# Changing an antibody Fv against a Microbacterium cupin

The target is a cupin from Microbacterium, possibly a single domain of it: MREYITTPGRGPRLHRHPYAETFVIHHGRALFTVGEEQVVGVGGQILVVPSLVTHRFEVLDGGTYEATHVHASDRFITEWLE

The starting Fv, numbered sequentially along each chain: VH: EVQLVESGGGLIQPGGSLRLSCAASGLTFRDNFMSWVRQAPGKGLEWVSVISYLGTTLYADSVKGRFTISRDNSKNTLYLQMNSLRAEDTAVYYCARGALRLDSWGQGTLVTVSS VL: DIQMTQSPSSLSASVGDRVTITCQASQDINNYLNWYQQKPGKAPKLLIYDASSLQTGVPSRFSGSGSGTDFTFTISSLQPEDIATYYCQQALILPLTFGQGTRLEIK

All structures and binding effects described here were computed, not measured.

## Step 1: VL Asp50Phe and Leu92Tyr

The bottom line on VL Asp50Phe with Leu92Tyr was poorer predicted binding. Phe50 settled against target Gly62, which the aspartate had only grazed, and Tyr92 took over leucine's contact with target Val42. Neither ring found a new partner, while VH Tyr53 lost touch with target Glu58. The starting design remained the current lead.

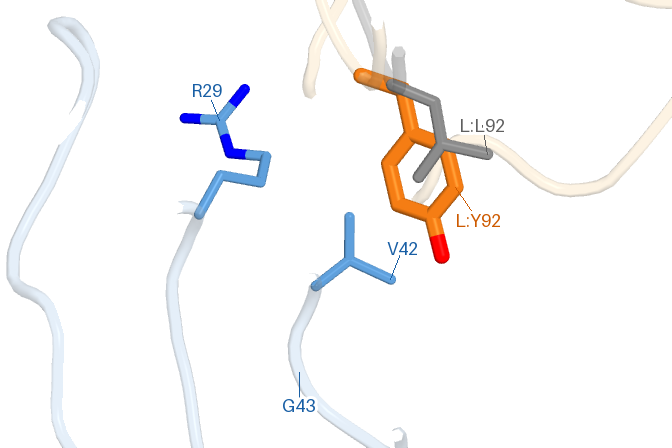
VL Leu92Tyr near target Arg29, Val42 and Gly43, with the old side chain gray, the new one orange and target residues blue. Dashes in these pictures mark polar contacts in a single prediction; the text follows the consensus of the predictions, so the two can differ.

## Step 2: VH Leu54His and Leu100Val

I'd call VH Leu54His with Leu100Val neutral for predicted binding. In CDR-H2, His54 lay against target Arg56 and Glu58 as leucine had, keeping the backbone hydrogen bond to Glu58. In CDR-H3, Val100 preserved the contacts with target Arg29, Leu60 and Asp61. Both seemed passable substitutes, but neither was kept.

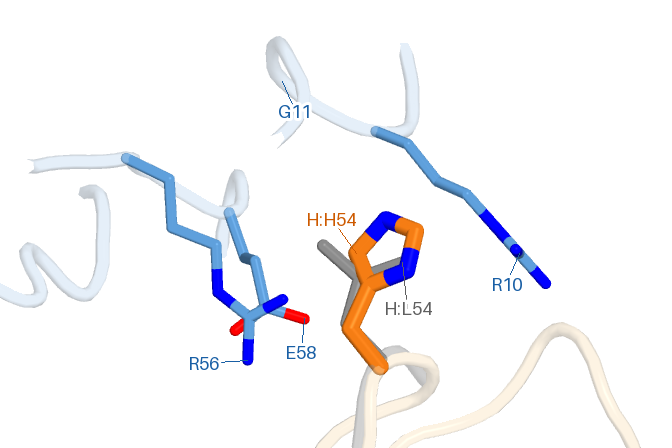
VH Leu54His beside target Arg56 and Glu58.

## Step 3: VH Ser52Thr and VL Leu92Ile

VH Ser52Thr with VL Leu92Ile was predicted to bind about on par with the current lead. Threonine retained a hydroxyl and the hydrogen bond to target Glu58, and isoleucine still covered target Val42. Elsewhere, VL Tyr32 gained a hydrogen bond to the target backbone while VH Tyr53 lost one. These conservative changes were not carried forward.

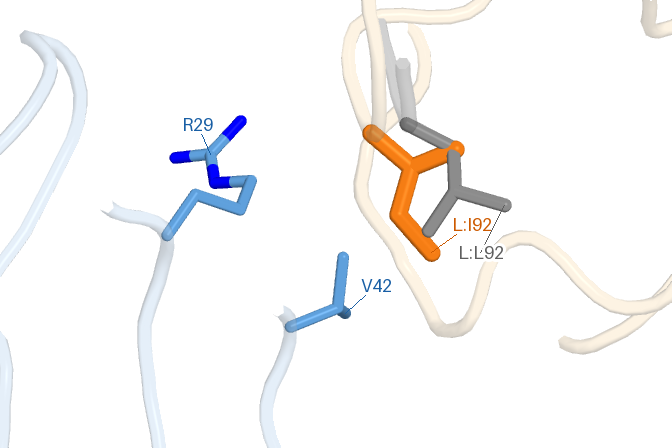
VL Leu92Ile with target Arg29 and Val42.

## Step 4: VH Ala99Val and Leu100Ile

With VH Ala99Val and Leu100Ile installed, the Fv was modelled as an inferior binder. Val99 reached target Leu60, and both positions kept their backbone hydrogen bonds to target Asp61, but VL Ile93 came away from target Val40. Adjacent beta-branched residues may have shifted how the loop sat. The pair was dropped.

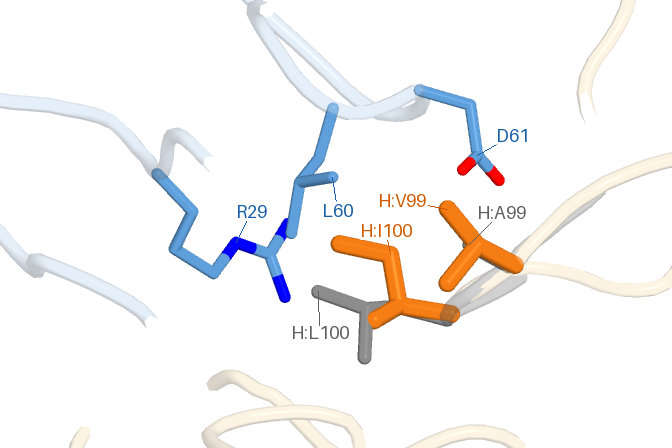
VH Ala99Val and Leu100Ile near target Arg29, Leu60 and Asp61.

## Step 5: VH Tyr53Gly and Thr56Ala

Given VH Tyr53Gly and Thr56Ala, the variant was expected to roughly equal the current lead in binding. Tyr53's contact with target Arg10 and hydrogen bond to the Val59 backbone disappeared, as did Thr56's bonds to target Arg56 and Glu58. VH Phe33 reached target Val59, and the VH Leu54 backbone bonded to Arg56, perhaps compensating. The lead stood, though neither original side chain looked essential.

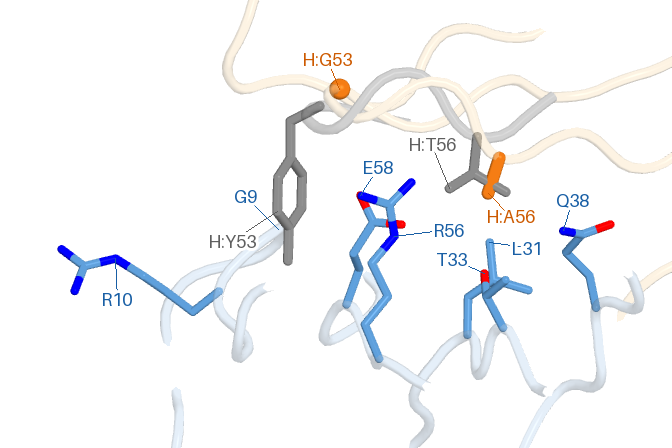
VH Tyr53Gly and Thr56Ala among target Arg10, Leu31, Gln38, Arg56 and Glu58.

## Step 6: VH Tyr53Ile and Arg101Gln

Given VH Tyr53Ile and Arg101Gln, the model expected improved binding. Ile53 gave up tyrosine's contacts with target Arg10 and Val59, resting instead on Gly9 and bonding to Glu58 through its own backbone. VH Phe33 also reached target Pro8. Gln101 lost arginine's contact with target Gly62 but kept the backbone bond to Asp61.

A compact hydrophobic residue may fit the target's Pro8–Gly9 loop better than a ring, although the pairing left the credit uncertain. This variant became the current lead.

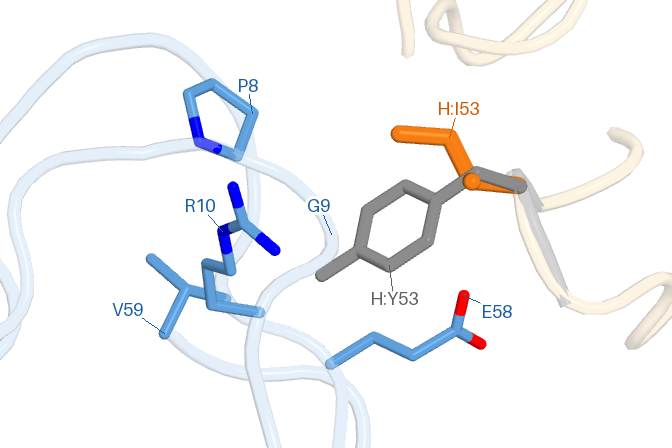
VH Tyr53Ile with target Pro8, Gly9, Arg10, Glu58 and Val59.

## Step 7: VH Leu58Tyr and Leu100His

The bottom line on VH Leu58Tyr with Leu100His was much poorer predicted binding. Leu58 had rested on target Leu31 and Gln38, and Leu100 on target Arg29 and Leu60. The variant could not be placed reliably on the target, so there were no new contacts to interpret. Rigid, more polar rings may suit those surfaces less well, and both leucines stayed.

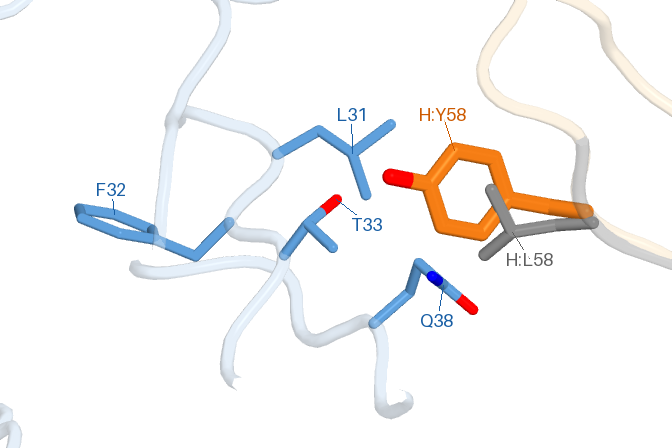
VH Leu58Tyr laid onto the earlier design's pose, near target Leu31, Thr33 and Gln38.

## Step 8: VH Phe29Ile and VL Asn30Gln

I'd call VH Phe29Ile with VL Asn30Gln a winner for predicted binding. Asn30, in CDR-L1, had made no consistent contact, whereas glutamine, a methylene longer, hydrogen-bonded to the backbone of target Gly43. VH position 29 stayed off the interface, yet VH Phe33 gained contact with target Glu58 and VH Ile53 with Pro8. Both the longer reach and an indirect adjustment of CDR-H1 could have helped. The pair joined the current lead.

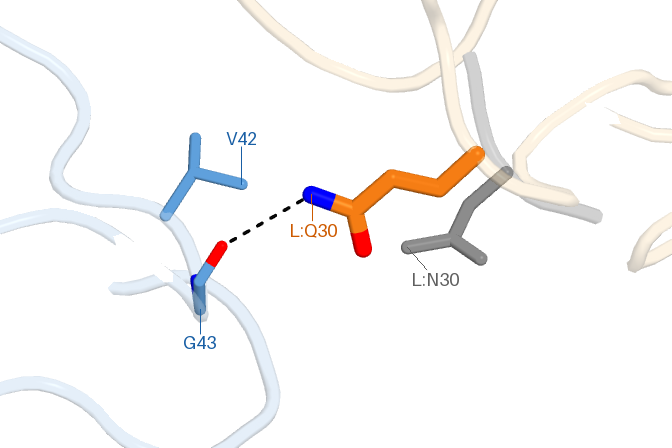
VL Asn30Gln beside target Val42 and Gly43.

## Step 9: VH Thr56Gln and VL Leu92Glu

VH Thr56Gln with VL Leu92Glu was predicted to be a far poorer binder than the current lead. Gln56 hydrogen-bonded to target Gln38, but lost threonine's contact with Leu31 and bond to Arg56. Glu92 put a charge against hydrophobic target Val42, and VH Gln101 lost its backbone bond to target Asp61. Since Ala56 had been tolerated in step 5, I suspected glutamine's size or the unpaired charge more than the missing threonine. Neither change was kept.

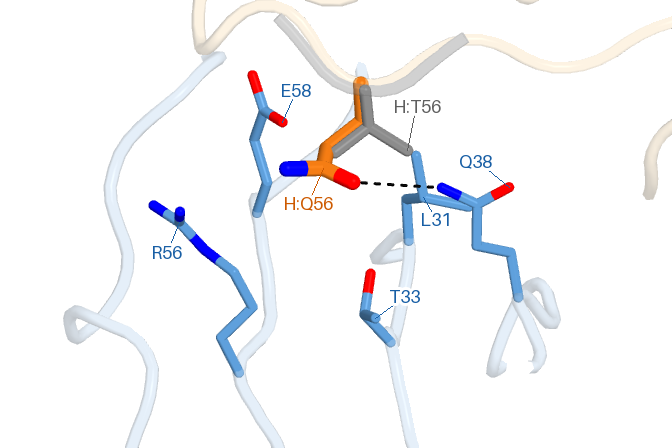
VH Thr56Gln among target Leu31, Gln38, Arg56 and Glu58.

## Step 10: VH Ala99Tyr and Gln101Glu

With VH Ala99Tyr and Gln101Glu installed, the Fv was modelled as a greatly inferior binder. Tyr99 reached target Leu31 and Leu60, and Glu101 formed a salt bridge with target Arg29. However, both positions lost their backbone bonds to target Asp61, and VL Ile93 and Leu94 left target Val40. The new contacts apparently came at the cost of the original fit, and the lead stood.

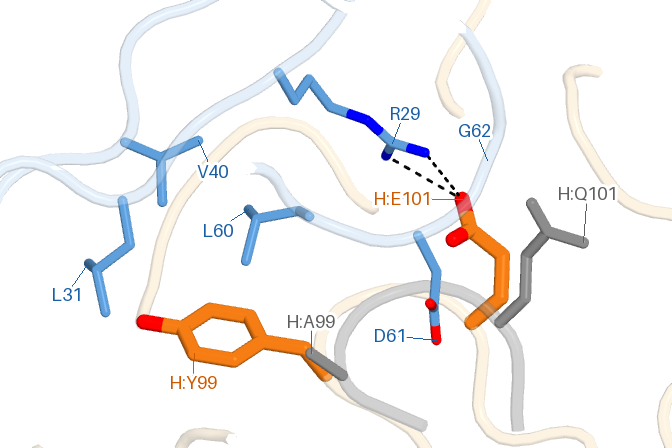
VH Ala99Tyr and Gln101Glu near target Arg29, Leu31, Leu60 and Asp61.

## Step 11: VH Ala99Val and VL Tyr32Phe

Given VH Ala99Val and VL Tyr32Phe, the variant was expected to fall far short of the current lead in binding. Phe32 kept tyrosine's contact with target Arg29 and added Val42. Val99 again touched target Leu60, but the backbone bonds from VH 99 and 101 to target Asp61 vanished. As with each earlier enlargement of Ala99, VL Ile93 lost target Val40, suggesting little spare room there. Both changes were discarded.

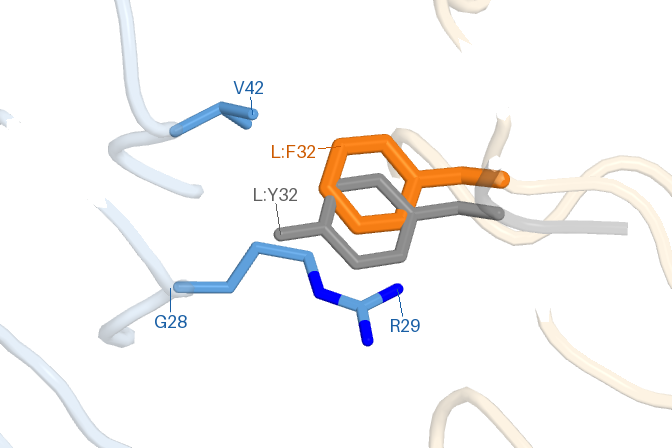
VL Tyr32Phe with target Gly28, Arg29 and Val42.

## Step 12: VH Gly98Arg and Leu100Lys

Given VH Gly98Arg and Leu100Lys, the model expected sharply diminished binding. Arg98 made a salt bridge with target Asp61, which glycine had scarcely reached. Lys100 bonded to the target Gly62 backbone, but abandoned Leu60 and brought a positive charge near Arg29. The backbone bonds from VH 100 and 101 to Asp61 were also lost. The salt bridge seemingly could not repay that disruption, and the lead was unchanged.

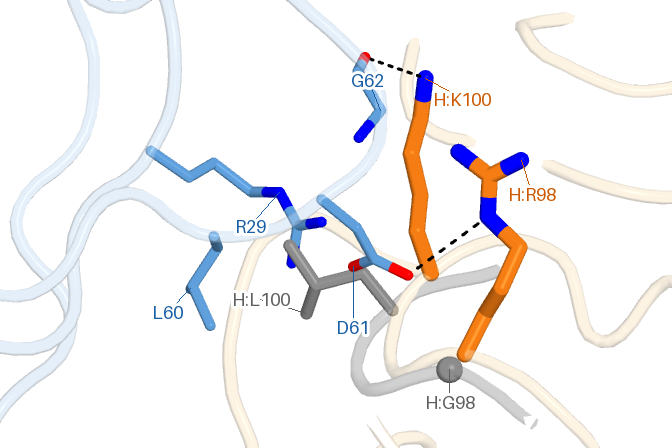
VH Gly98Arg and Leu100Lys near target Arg29, Leu60, Asp61 and Gly62.

## Step 13: VH Leu54Ser and Gln101Arg

The bottom line on VH Leu54Ser with Gln101Arg was improved predicted binding. Where leucine had leaned on target Glu58, serine hydrogen-bonded to both Arg56 and Glu58 while preserving the backbone bond. A hydroxyl can donate and accept, which plausibly suited this charged pair.

Arg101, the starting residue, recovered its contact with target Gly62. The VL Leu92 backbone gained a bond to target Arg29, while VH Thr56 lost its bond to Arg56. Both changes entered the current lead, their separate contributions unresolved.

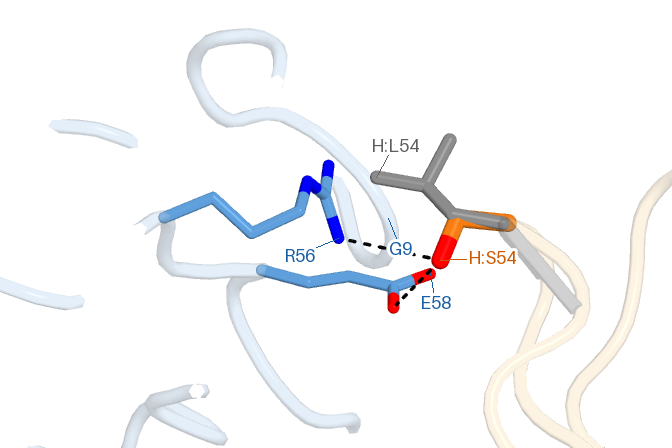
VH Leu54Ser with target Gly9, Arg56 and Glu58.

## Step 14: VL Tyr32Lys and Leu92Pro

I'd call VL Tyr32Lys with Leu92Pro a heavy loser for predicted binding. Lys32 replaced the ring lying against target Arg29 with a like charge, probably a repulsive one. Pro92 lost leucine's backbone bond to Arg29 and only brushed target Val42. VL Ile93 also left target Val40, and VH Arg101 lost its bond to target Asp61. The lead stayed in place.

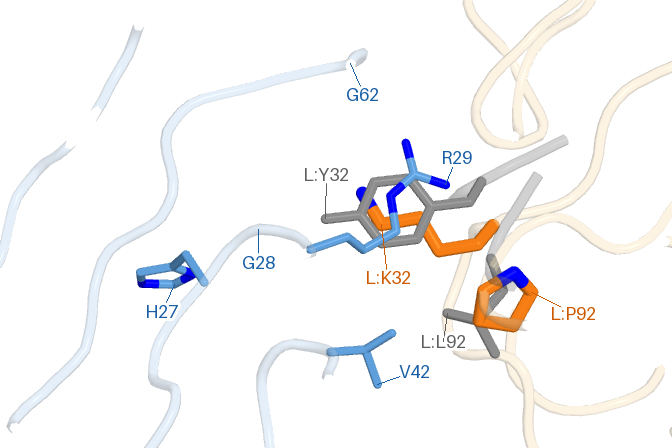
VL Tyr32Lys and Leu92Pro around target Arg29 and Val42.

## Step 15: VH Leu100Tyr and VL Leu94Tyr

VH Leu100Tyr with VL Leu94Tyr was predicted to bind far worse than the current lead. Tyr94 kept leucine's contact with target Val40, and Tyr100 extended to that residue while still touching Arg29 and Leu60. The backbone bonds from VH 100 and 101 to target Asp61 broke, and VH Phe33 left target Pro8 and Gly9. The added bulk may have displaced the heavy chain, and neither tyrosine was retained.

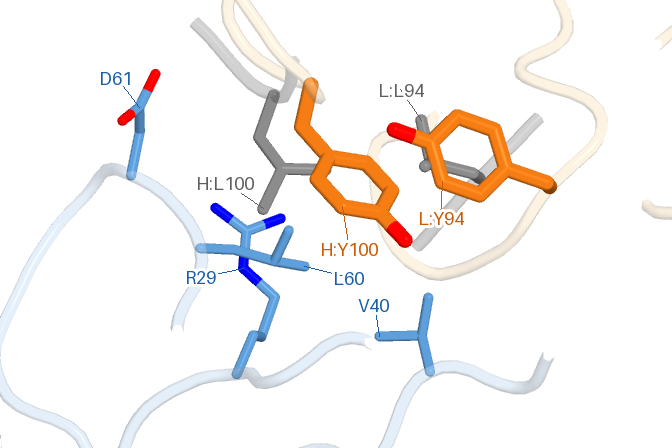
VH Leu100Tyr and VL Leu94Tyr near target Arg29, Val40, Leu60 and Asp61.

## Step 16: VH Ile53Tyr and Ser54Leu

With VH Ile53Tyr and Ser54Leu installed, the Fv was modelled as a much weaker binder. These changes restored the starting CDR-H2. Tyr53 missed target Pro8, Leu54 lacked serine's side-chain bonds to target Arg56 and Glu58, and VH Phe33 lost Glu58. VH Thr56 regained its bonds to Arg56 and Glu58, apparently without making up the difference. The result supported Ile53 and Ser54 as a pair, and they stayed.

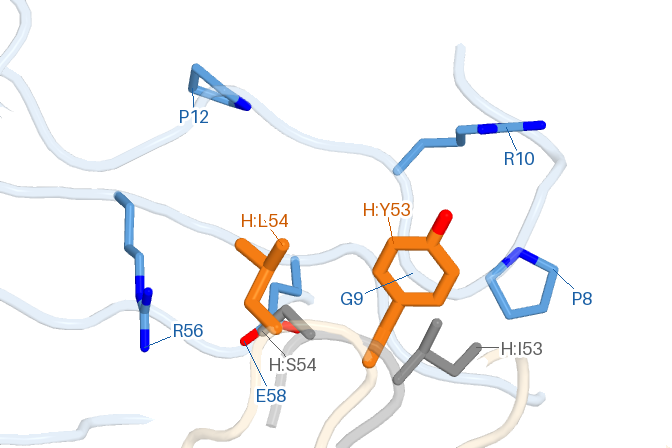
VH Ile53Tyr and Ser54Leu with target Pro8, Gly9, Arg56 and Glu58.

## Step 17: VH Ile53Lys and VL Tyr32Asp

Given VH Ile53Lys and VL Tyr32Asp, the variant was expected to fall well below the current lead in binding. Asp32 traded the ring's contact with target Arg29 for a salt bridge. Lys53 still touched target Gly9, but lost Pro8 and the backbone bond to Glu58. The bonds from VH Ser54 to target Arg56 and VL Gln30 to target Gly43 also went. Charge pairing again seemed unable to offset a poorer fit, and neither change was kept.

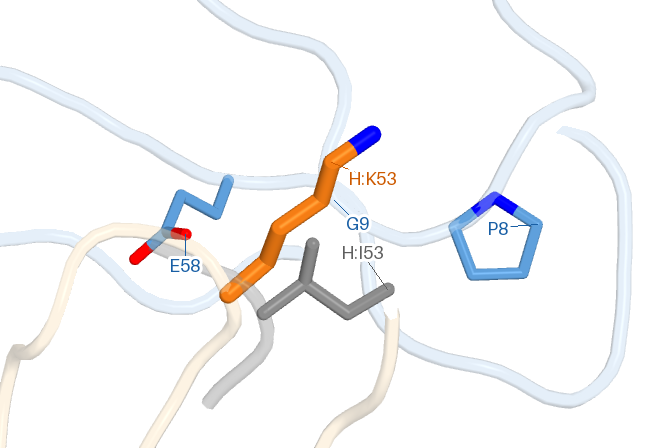
VH Ile53Lys near target Pro8, Gly9 and Glu58.

## The final design

The best design was the lead from step 13: VH: EVQLVESGGGLIQPGGSLRLSCAASGLTIRDNFMSWVRQAPGKGLEWVSVISISGTTLYADSVKGRFTISRDNSKNTLYLQMNSLRAEDTAVYYCARGALRLDSWGQGTLVTVSS VL: DIQMTQSPSSLSASVGDRVTITCQASQDIQNYLNWYQQKPGKAPKLLIYDASSLQTGVPSRFSGSGSGTDFTFTISSLQPEDIATYYCQQALILPLTFGQGTRLEIK

It carried VH Phe29Ile, Tyr53Ile and Leu54Ser, plus VL Asn30Gln. It was predicted to bind far better than the start, with a confidently modelled interface.

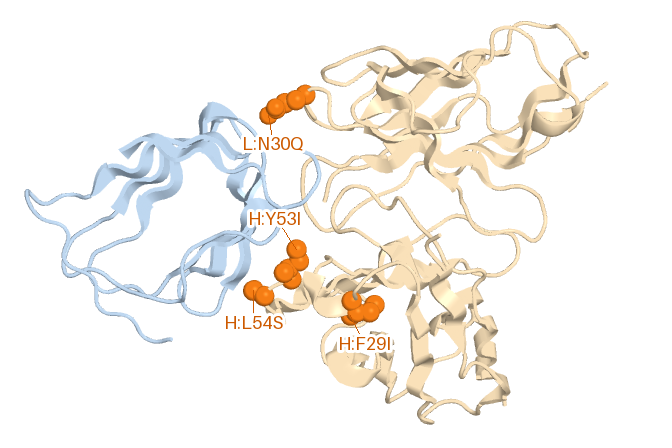
The final complex, with the target pale blue, the binder pale orange and side chains that differ from the start as orange spheres.

## What this target wants from a binder

Changes always came in pairs, so preferences at single positions are inferences.

Around target Arg56 and Glu58, the predictions favor small hydroxyl side chains, with serine or threonine at VH 52 and serine at VH 54. They favor hydrophobic VH Ile53 and Phe33 against target Pro8 and Gly9. Beside target Leu31 and Gln38, they favor leucine at VH 58 and a small residue at VH 56.

At target Asp61, the predictions favor intact backbone hydrogen bonds from VH 99 to 101. That points to keeping Gly98 and Ala99 small, with leucine or valine at 100 against target Arg29 and Leu60. Arginine and glutamine both supported the bond at 101.

On VL, they favor Tyr32 against target Arg29, Gln30 reaching the Gly43 backbone, and aliphatic residues at 92 to 94 over Val42 and Val40. The backbones of VL 91 and 92 should remain free to bond to Arg29.

The things to avoid are extra bulk in CDR-H3, charge or proline in place of the hydrophobic contacts, and salt bridges gained at the expense of backbone hydrogen bonds. Every variant that added a salt bridge to target Arg29 or Asp61 lost such bonds and was predicted to bind far worse.